# Optimising a nanobody against an L7Ae family ribosomal protein

## The target and the starting design

The target is a 50S ribosomal protein of the L7Ae family from Mesoaciditogaceae; the sequence used here may be one domain of it. Proteins of this family are best known for binding RNA. The binder is a nanobody, a single antibody domain that meets its target through three variable loops (CDR1, CDR2 and CDR3) and, in this case, through part of its framework as well. Every structure and every outcome below comes from a structure prediction model; none has been measured at the bench. Residues are numbered sequentially along each chain, not by an antibody numbering scheme.

Target sequence: MEDRDASVHGRRVQRFMKEKDEKQILGMLGFAAKTGKIVLGQKALKSYITNFQSDKILIFASDRGESVDSLIKKCKSNNVPFVKLNCDKKTIGKAVGKAEVSAVGIIESTFVSGIKKIIYDDSTGGI

Starting binder sequence: QVQLQESGGGLVQAGGSLRLSCAASGNTISTYDIGWYRQAPGKEREFVAAILPSGLILYADSVKGRFTISRDNAKNTVYLQMNSLKPEDTAVYYCASFDGDYWGQGTQVTVSS

Structure prediction before any mutation:
């Protein structure tokens, strides 16, 4: 129950995701996807984690497979923030115009910042 | 699917203001994530601003502080109030929901220096 325990050295702890928060994140994913500002696929996501020079975040479905867990390890080793949603890969897929999506990165800084505020809480009453 | 129509574009001098409208038909606009995008000649279409059903509002950094998005549920319309316009704001402006598969004709905004 320590989701708000942010690291003193800049590591961030994901807080509990409310259904309202997940709907907002899915909306932001949809806006990014509408202009192609998302990253999909294992190989592209590995490159995004290590090579993309701007603000980053990866978003993971609840029912992701083992291959996607290697992306989580890569995020941790590269100090890349990520969020694990409670919704399944079909729900994320619908938000971005695909059948199923286990993991997605965002390349539009507006949506990365907005999602980080939801995840890491600000003055709007989250912890 | 919501049907959306943009209006309110025109020619304006730098520093001026315009208000764009995104009118919905067939469905209630307040249940949709509605956003404004723009495309200048020779450039990719880019995100400008959005309002979600929750009332959450997002702005691109390039327009923050100058543009204001709002929703009038009685008129089934989302507005983009554009103040302190610059020549680089010249573009065709589109409104859309994120789950729509359709871009409209858009409305032309031209900012003269």
């Amino acid at each position: 129950m320590e989701d708000r325990d942010a690291s003193v050295h800049g590591r961030r702890v994901q807080r509990f995701m409310k259904e309202k928060d997940e709907k907002q994140i899915l909306g932001m994913l949809g806006f990014a996807a509408k202009t192609g500002k998302i990253v999909l696929g294992q190989k592209a996501l590995k490159s995004y984690i290590t090579n993309f020079q701007s603000d980053k975040i990866l978003i993971f479905a609840s029912d992701r497979g083992e291959s996607v867990d290697s992306l989580i390890k890569k995020c941790k080793s590269n100090n890349v923030p990520f969020v694990k949603l409670n919704c399944d890969k079909k729900t994320i897929g619908k938000a971005v115009g695909k059948a199923e999506v286990s993991a997605v990165g965002i390349i539009e800084s507006t949506f990365v910042s907005g999602i980080k505020k939801i995840i890491y809480d600000d003055s709007t009453g989250g912890i | 699917q919501v049907q959306l129509q943009e209006s309110g574009g025109g020619l304006v001098q730098a520093g001026g203001s315009l208000r764009l409208s995104c009118a919905a038909s067939g469905n209630t606009i307040s249940t949709y994530d509605i956003g404004w995008y723009r495309q200048a000649p020779g450039k990719e279409r880019e995100f400008v601003a959005a309002i979600l059903p929750s009332g959450l509002i997002l702005y691109a950094d390039s327009v923050k502080g100058r543009f204001t998005i709002s929703r009038d549920n009685a008129k089934n319309t989302v507005y983009l109030q554009m103040n302190s316009l610059k020549p680089e704001d010249t573009a065709v402006y589109y409104c859309a929901s994120f789950d729509g598969d359709y871009w409209g004709q858009g409305t032309q905004v031209t900012v003269s220096s």

The starting design sits on a largely helical face of the target. At the centre of the site is the target's Phe31, flanked by Gly27, Gly30 and Lys34 on one helix, with Thr110 and Phe111 contributed by another. Three parts of the binder converge here. From CDR1, Asp33 lies against Phe31. From CDR2, Ala50 also meets Phe31, Leu52 and Leu56 rest on Gln24, Ser54 hydrogen-bonds to Gln24, and Leu58 reaches Met28 and Phe111. From CDR3, Phe98 covers Gly27, Gly30, Phe31 and Ala95, while the backbones of Ser97 and Gly100 hydrogen-bond to Lys34.

The framework adds a good deal. The side chain of Tyr37 hydrogen-bonds to the backbone of Phe31, Glu44 forms a salt bridge with the target's Lys37, Phe47 covers Thr110 and Phe111, and Trp103 lies against Lys34. The site therefore combines an apolar centre with a polar, positively charged margin.

## 1. Phe98 to Glu with Asp101 to Gln

The binder is changed by Phe98 to Glu and Asp101 to Gln, both in CDR3. What follows for binding, according to the model, is impairment, and the starting design remains the best design so far. Phe98 covers Gly27, Gly30, Phe31 and Ala95 of the target, whereas Glu98 keeps only Phe31. Residue 101 has at most a marginal contact with Lys34 before the change and none after it. A likely reason is that a short, charged side chain replaces the broad apolar cover of Phe, but the two changes are not separated.

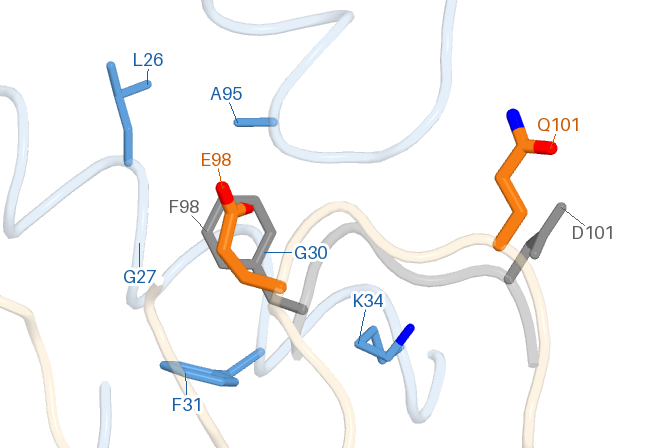
Close-up of Phe98 to Glu beside the target's Gly27, Gly30, Phe31 and Ala95, with the old side chain in gray, the new one in orange and target residues in blue. Only one of the repeated predictions is pictured each time, with dashes for its possible hydrogen bonds; the discussion ignores those that don't recur across predictions.

## 2. Leu56 to Phe

The Leu56 to Phe substitution, in CDR2, is predicted to be neutral with respect to affinity for the target, so the starting design is kept. Leu56 rests on Gln24 of the target. Phe56 does the same and extends to Met28 and Ile118. Elsewhere, Phe47 gains contact with Phe31 while Phe98 loses Ala95. The larger aromatic ring does find more surface, but the prediction shows no benefit from it, perhaps because this position lies towards the edge of the site.

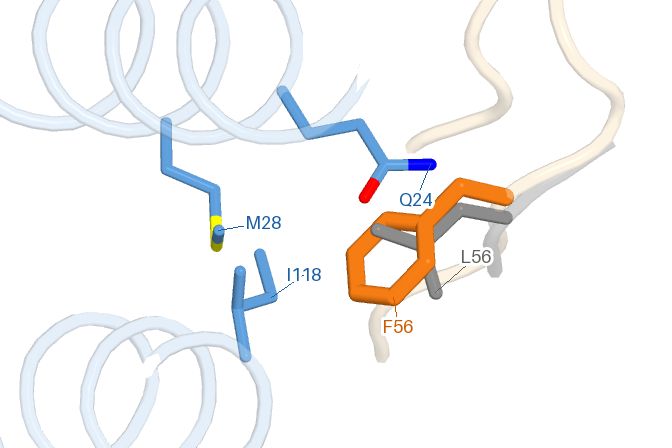
Close-up of Leu56 to Phe beside the target's Gln24, Met28 and Ile118.

## 3. Gly35 to His with Tyr59 to Phe

The binder bearing Gly35 to His, in CDR1, and Tyr59 to Phe, in CDR2, is predicted to stick to the target worse than the best design so far, which is still the starting one. Gly35 has only a slight contact with Phe31, while His35 presses on both Phe31 and Phe111. Residue 59 stays at the margin of Thr110 throughout. The whole binder shifts: Asp33 loses Phe31, and Tyr37 loses both its hydrogen bond to the Phe31 backbone and its contact with Lys34. New contacts from Pro53, Ser54 and Leu56 to Gln24 and Lys117 do not make up for this in the prediction. The bulk of His where Gly leaves space probably forces the shift, though Tyr59 to Phe is not tested apart from it.

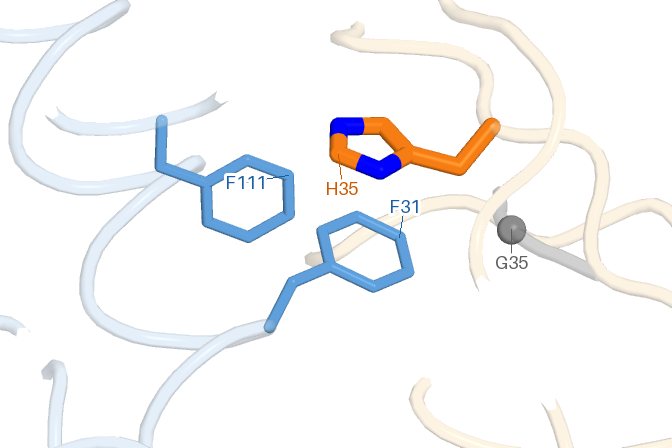
Close-up of Gly35 to His beside the target's Phe31 and Phe111.

## 4. Leu52 to Phe

With Leu52 to Phe, in CDR2, the variant's grip on the target is predicted to be tighter than before, and it becomes the best design so far. Leu52 touches only Gln24. Phe52 keeps that contact and adds Gly27, Met28 and Phe31, which brings it to the apolar centre of the site. The loss of Ala96's contact with Lys34 does not cancel the gain. Since this change is made alone, the improvement belongs to it, and the larger aromatic surface is the natural explanation.

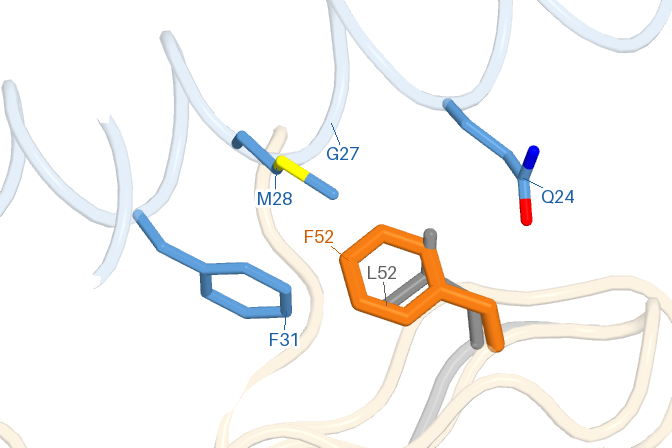
Close-up of Leu52 to Phe beside the target's Gln24, Gly27, Met28 and Phe31.

## 5. Asp33 to Asn with Asp101 to Pro

The binder, now carrying Phe52, is changed by Asp33 to Asn in CDR1 and Asp101 to Pro in CDR3. What follows for binding is a predicted enhancement, and both changes are carried forward. The contacts explain little of it. Asn33 lies against Phe31 just as Asp33 does, and residue 101 stays at the fringe of Lys34. The one gain is that Ala96 again meets Lys34. An uncharged amide may sit more easily than a carboxylate against the aromatic ring of Phe31, but the share owed to each change is unknown.

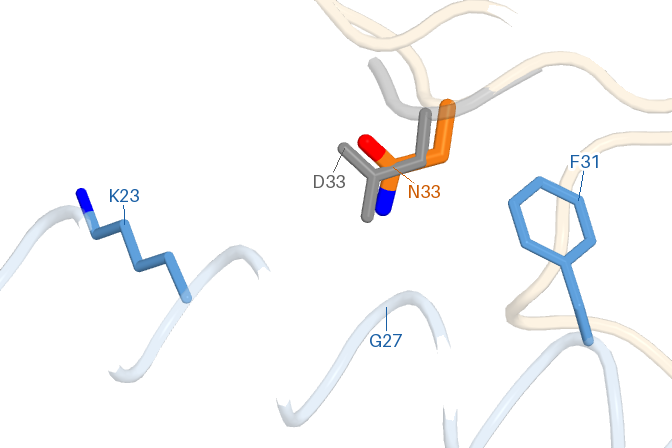
Close-up of Asp33 to Asn beside the target's Lys23, Gly27 and Phe31.

## 6. Leu58 to Tyr with Pro101 to Glu

The pair Leu58 to Tyr, in CDR2, and Pro101 to Glu, in CDR3, is predicted to reduce affinity for the target severely, and the design from step 5 stands. Leu58 bridges Met28 and Phe111 of the target; Tyr58 keeps Met28 but loses Phe111. Glu101 gives up even the slight contact that Pro101 has with Lys34. The polar hydroxyl of Tyr may suit this apolar spot poorly, although this step alone cannot say which change does the damage.

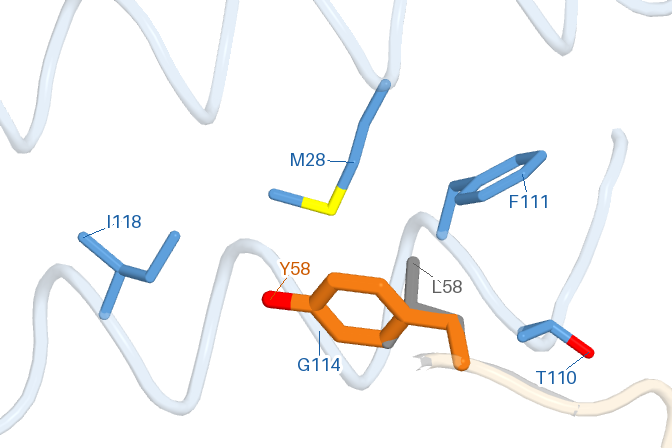
Close-up of Leu58 to Tyr beside the target's Met28, Thr110 and Phe111.

## 7. Asn33 to Leu with Gly35 to Met

The binder bearing Asn33 to Leu and Gly35 to Met, both in CDR1, is predicted to stick to the target far worse than the best design so far, which is unchanged. Before the change, Asn33 lies against Phe31 and Gly35 just reaches it. Afterwards the model cannot place the binder with confidence, so there are no new contacts to interpret. Met at position 35 again puts bulk where Gly has no side chain, a plausible cause, but Leu33 may contribute.

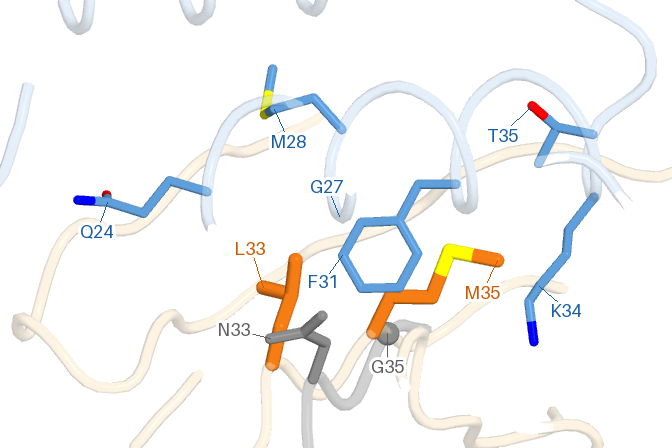
Close-up of Asn33 to Leu and Gly35 to Met beside the target's Gly27, Phe31 and Lys34.

## 8. Asn33 to Trp with Pro101 to Gln

With Asn33 to Trp, in CDR1, and Pro101 to Gln, in CDR3, the variant's grip on the target is predicted to be looser than before, and the design from step 5 is retained. Trp33 holds on to Phe31 and also reaches Lys23. Gln101, like Pro101, stays at the fringe of Lys34, but Ala96 loses its contact with that lysine. The extra contact made by Trp evidently does not pay for itself in the prediction. Its large side chain may disturb the neighbouring fit, but the changes are not separated.

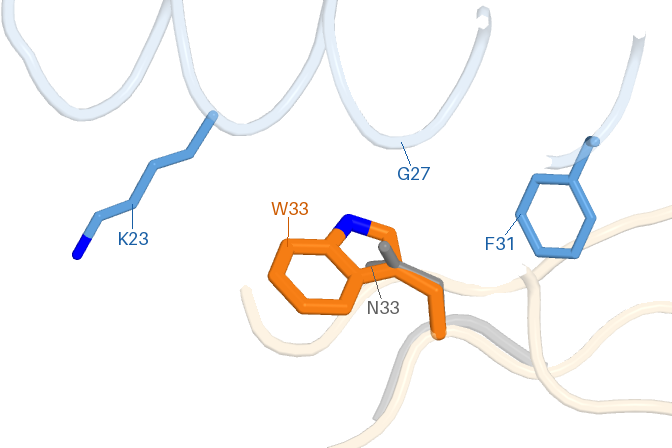
Close-up of Asn33 to Trp beside the target's Lys23, Gly27 and Phe31.

## 9. Phe52 to Tyr

The binder is changed by Phe52 to Tyr, in CDR2. What follows for binding is a severe predicted impairment, and Phe52 is kept. Phe52 covers Gln24, Gly27 and Phe31 of the target; with Tyr52, no reliable placement of the binder emerges. Tyr differs from Phe only by a hydroxyl group, so the likely problem is a polar group introduced into an apolar contact.

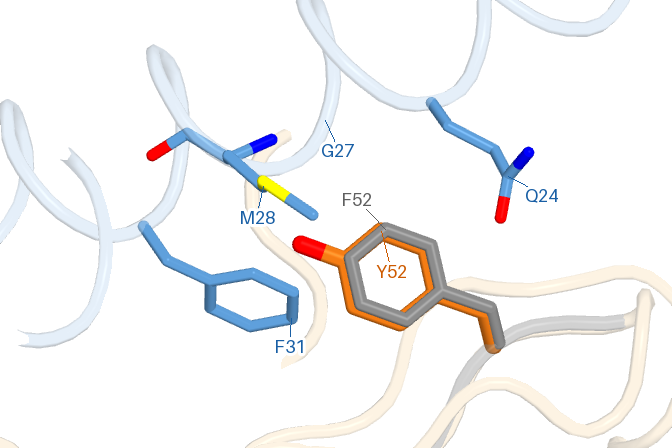
Close-up of Phe52 to Tyr beside the target's Gln24, Gly27, Met28 and Phe31.

## 10. Phe52 to Asp with Leu58 to Met

The substitution of Phe52 by Asp together with Leu58 by Met, both in CDR2, is predicted to reduce affinity for the target by a large margin, leaving the step 5 design in place. Phe52 loses Gly27 and Phe31 when it becomes Asp, which retains only a trace of contact with Gln24. Met58 keeps Met28 and Phe111 and adds Thr110. The probable cause is the exchange of an aromatic side chain for a small charged one at position 52, though Met58 is never tested alone.

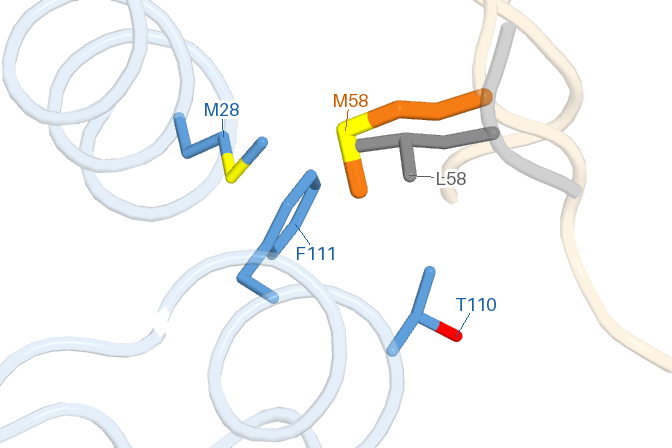
Close-up of Leu58 to Met beside the target's Met28, Thr110 and Phe111.

## 11. Leu56 to Val with Pro101 to Trp

The binder bearing Leu56 to Val, in CDR2, and Pro101 to Trp, in CDR3, is predicted to stick to the target worse than the best design so far, still that of step 5. Leu56 touches Gln24 and Ile127 of the target, and the shorter Val56 keeps only Gln24. Trp101 leaves Lys34 and settles on Gly97. The smaller apolar surface at position 56 may cost something, but so may the bulky Trp, and nothing here divides the blame.

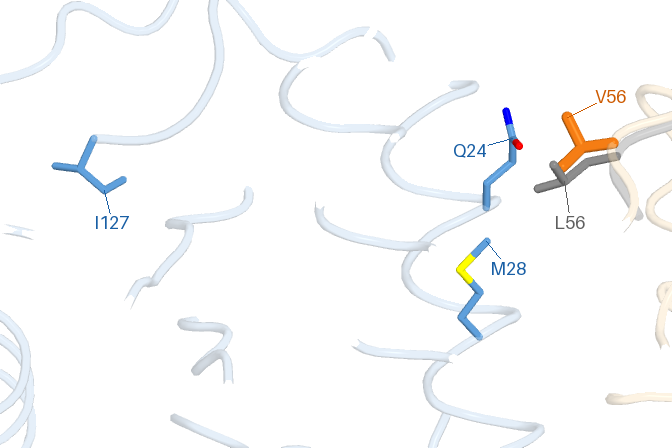
Close-up of Leu56 to Val beside the target's Gln24, Met28 and Ile127.

## 12. Leu58 to Tyr

With Leu58 to Tyr, this time alone, the variant's grip on the target is predicted to be far looser than before, and Leu58 stays. Tyr58 keeps Met28, loses Phe111, and picks up Thr110 and Gly114, while Leu56 loses Gln24. This step isolates a change first seen in step 6 and shows that it is enough by itself for a large predicted loss. More neighbours do not mean a better fit: the larger, more polar Tyr seems a poor substitute for compact, apolar Leu.

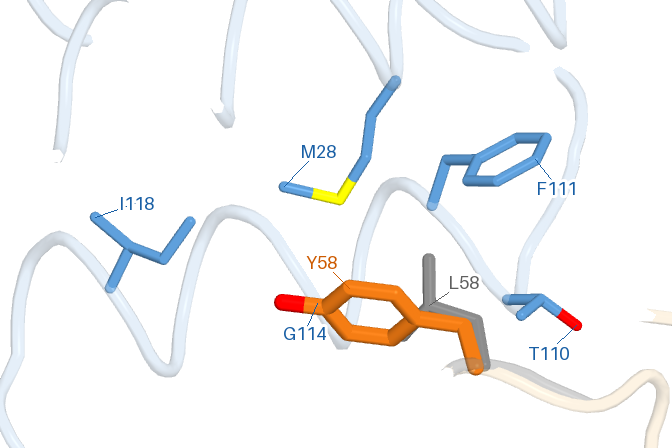
Close-up of Leu58 to Tyr beside the target's Met28, Thr110, Phe111 and Gly114.

## 13. Phe98 to Arg

The binder is changed by Phe98 to Arg, in CDR3. What follows for binding is no net effect in the prediction, and Phe98 is retained. Arg98 still covers Gly27, Gly30 and Phe31, gives up Ala95, and gains a side-chain hydrogen bond to the backbone of Leu26. Ala96 loses Lys34. The long Arg side chain seems able to replace most of the contact made by Phe, so gains and losses may roughly balance.

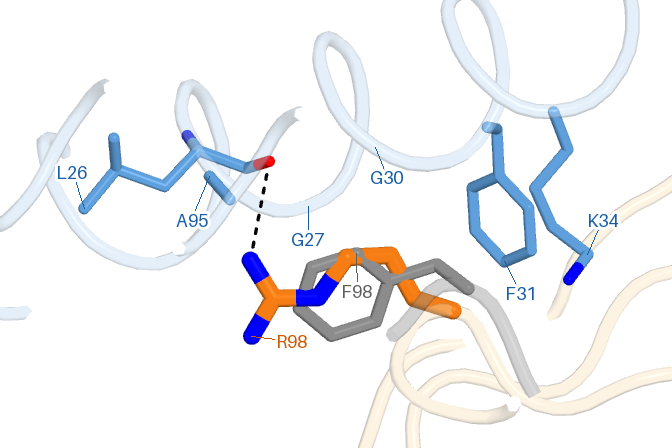
Close-up of Phe98 to Arg beside the target's Leu26, Gly27, Gly30 and Phe31.

## 14. Ile57 to Lys with Gly100 to Ser

The pair Ile57 to Lys, in CDR2, and Gly100 to Ser, in CDR3, is predicted to enhance affinity for the target, and the variant becomes the best design so far. The contacts do not explain why. Residue 57 has no lasting contact with the target as Ile or as Lys, and residue 100 makes the same backbone hydrogen bond to Lys34 in both forms. Any effect may be indirect, and the two changes cannot be credited separately.

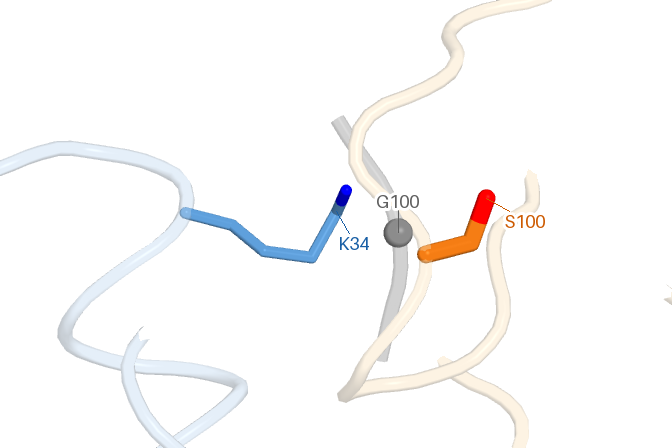
Close-up of Gly100 to Ser beside the target's Lys34.

## 15. Phe98 to Met

The binder bearing Phe98 to Met is predicted to stick to the target as well as the best design so far, so the step 14 design is kept. Phe98 spans Leu26, Gly27, Gly30, Phe31 and Ala95. Met98 keeps Gly30 and Phe31 and adds Lys34. Despite the narrower coverage nothing is lost in the prediction, which suggests that the aromatic ring is not essential at this position.

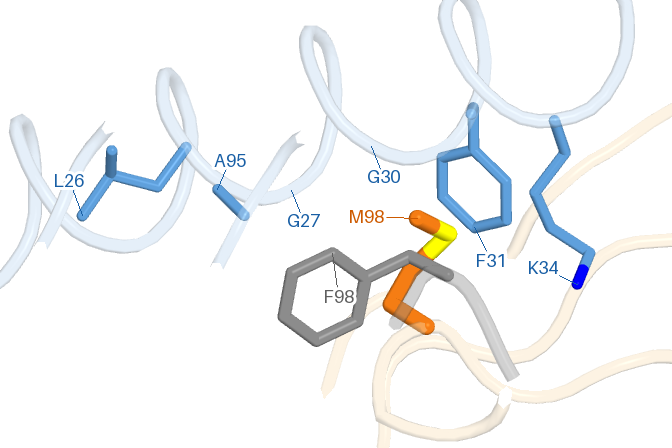
Close-up of Phe98 to Met beside the target's Gly30, Phe31 and Lys34.

## 16. Phe52 to Pro

With Phe52 to Pro, the variant's grip on the target is predicted to be far looser than before, and Phe52 remains. Phe52 covers Gln24, Gly27, Met28 and Phe31; Pro52 has no lasting contact with any of them, and the hydrogen bond from Ser54 to Gln24 disappears too. Pro is apolar but much smaller than Phe, so the loss of aromatic surface is the simplest explanation.

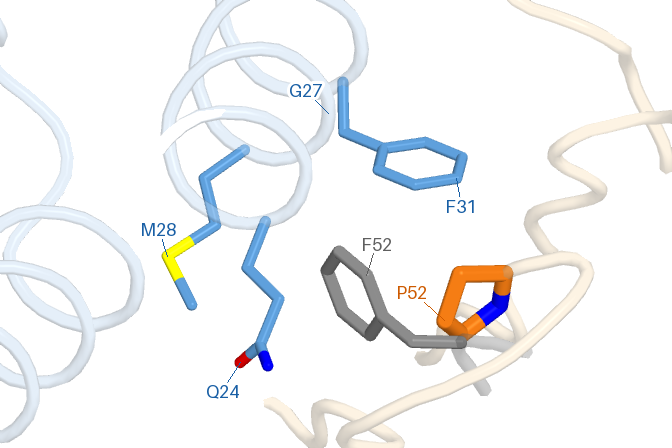
Close-up of Phe52 to Pro beside the target's Gln24, Gly27, Met28 and Phe31.

## 17. Gly35 to Asn

The binder is changed by Gly35 to Asn, in CDR1. What follows for binding is a severe predicted impairment, and Gly35 is kept. Gly35 makes only a slight contact with Phe31, yet with Asn35 the model finds no dependable placement. Here the change stands alone, so position 35 itself is responsible. Even a medium-sized side chain is probably too much where Gly has none.

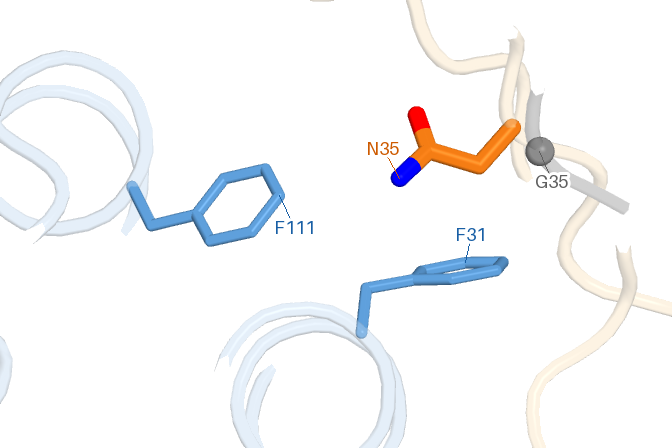
Close-up of Gly35 to Asn beside the target's Phe31 and Phe111.

## 18. Phe98 to Ser

The Phe98 to Ser substitution is predicted to enhance affinity for the target, and the variant becomes the best design so far. Ser98 gives up Leu26 and Ala95 but stays against Gly27, Gly30 and Phe31. Elsewhere, the backbone of Tyr102 gains a hydrogen bond to Lys34, while Phe47 loses Phe31. A small side chain may simply fit well beside the two glycines, with the new hydrogen bond as a possible further help.

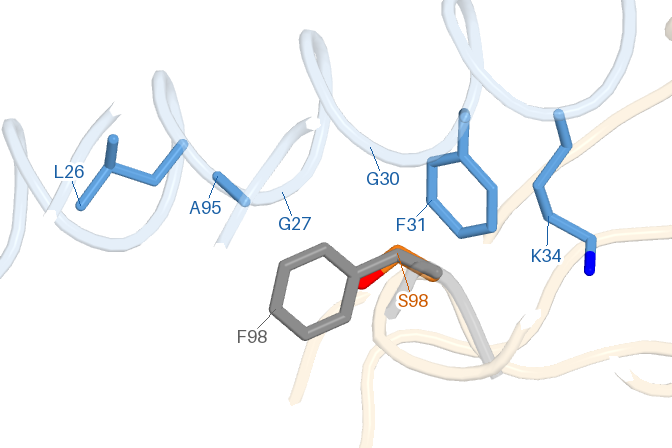
Close-up of Phe98 to Ser beside the target's Leu26, Gly27, Gly30, Phe31 and Ala95.

## The final design

The design from step 18 is the best overall, and it is predicted to bind far better than the starting one. It carries six changes: Asp33 to Asn, Leu52 to Phe, Ile57 to Lys, Phe98 to Ser, Gly100 to Ser and Asp101 to Pro. The model places its interface with confidence.

Final binder sequence: QVQLQESGGGLVQAGGSLRLSCAASGNTISTYNIGWYRQAPGKEREFVAAIFPSGLKLYADSVKGRFTISRDNAKNTVYLQMNSLKPEDTAVYYCASSDSPYWGQGTQVTVSS

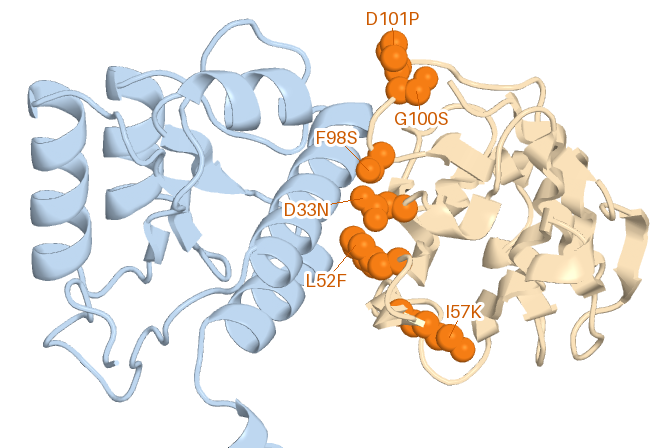
The whole final complex, with the target in pale blue, the binder in pale orange and the side chains that differ from the start shown as orange spheres.

## What this target wants from a binder

The predictions favor a binder that covers the apolar centre around the target's Phe31 and secures the polar margin at Gln24, Lys34 and Lys37. Position 52 matters most clearly. It calls for Phe, which reaches Gln24, Gly27, Met28 and Phe31; Leu is predicted to be weaker, and Tyr, Pro and, in a paired change, Asp are all far worse. Position 58 favors a compact apolar side chain such as Leu against Met28 and Phe111, and Tyr is to be avoided there. Met remains unresolved, since it was tried only alongside Asp52.

Position 35 should stay Gly. Asn alone is predicted to be very damaging, and His and Met fare badly in combination with other changes. Position 33 appears to suit a modest polar residue, Asn, against Phe31, while Leu and Trp accompany losses; all of these were tested in pairs, so the preference is tentative.

Position 98 is more forgiving. Phe, Met and Arg are predicted to be equivalent and the small Ser better, while Glu appears only in a losing pair. Position 56 gains nothing from Phe, and its shortening to Val is unresolved. Lys57, Ser100 and Pro101 belong to the best design, but their separate contributions are unknown.

Around these positions, several contacts persist from the starting design to the final one and are sensible to preserve, although none was tested by substitution: the Tyr37 hydrogen bond to the Phe31 backbone, the Glu44 salt bridge with Lys37, the Ser54 hydrogen bond to Gln24, and the cover that Phe47 gives Thr110 and Phe111. The broader lesson is that the number of contacts is a poor guide by itself. Trp33 and Tyr58 both reach additional target residues in variants predicted to bind worse, whereas Ser98 touches fewer in one predicted to bind better.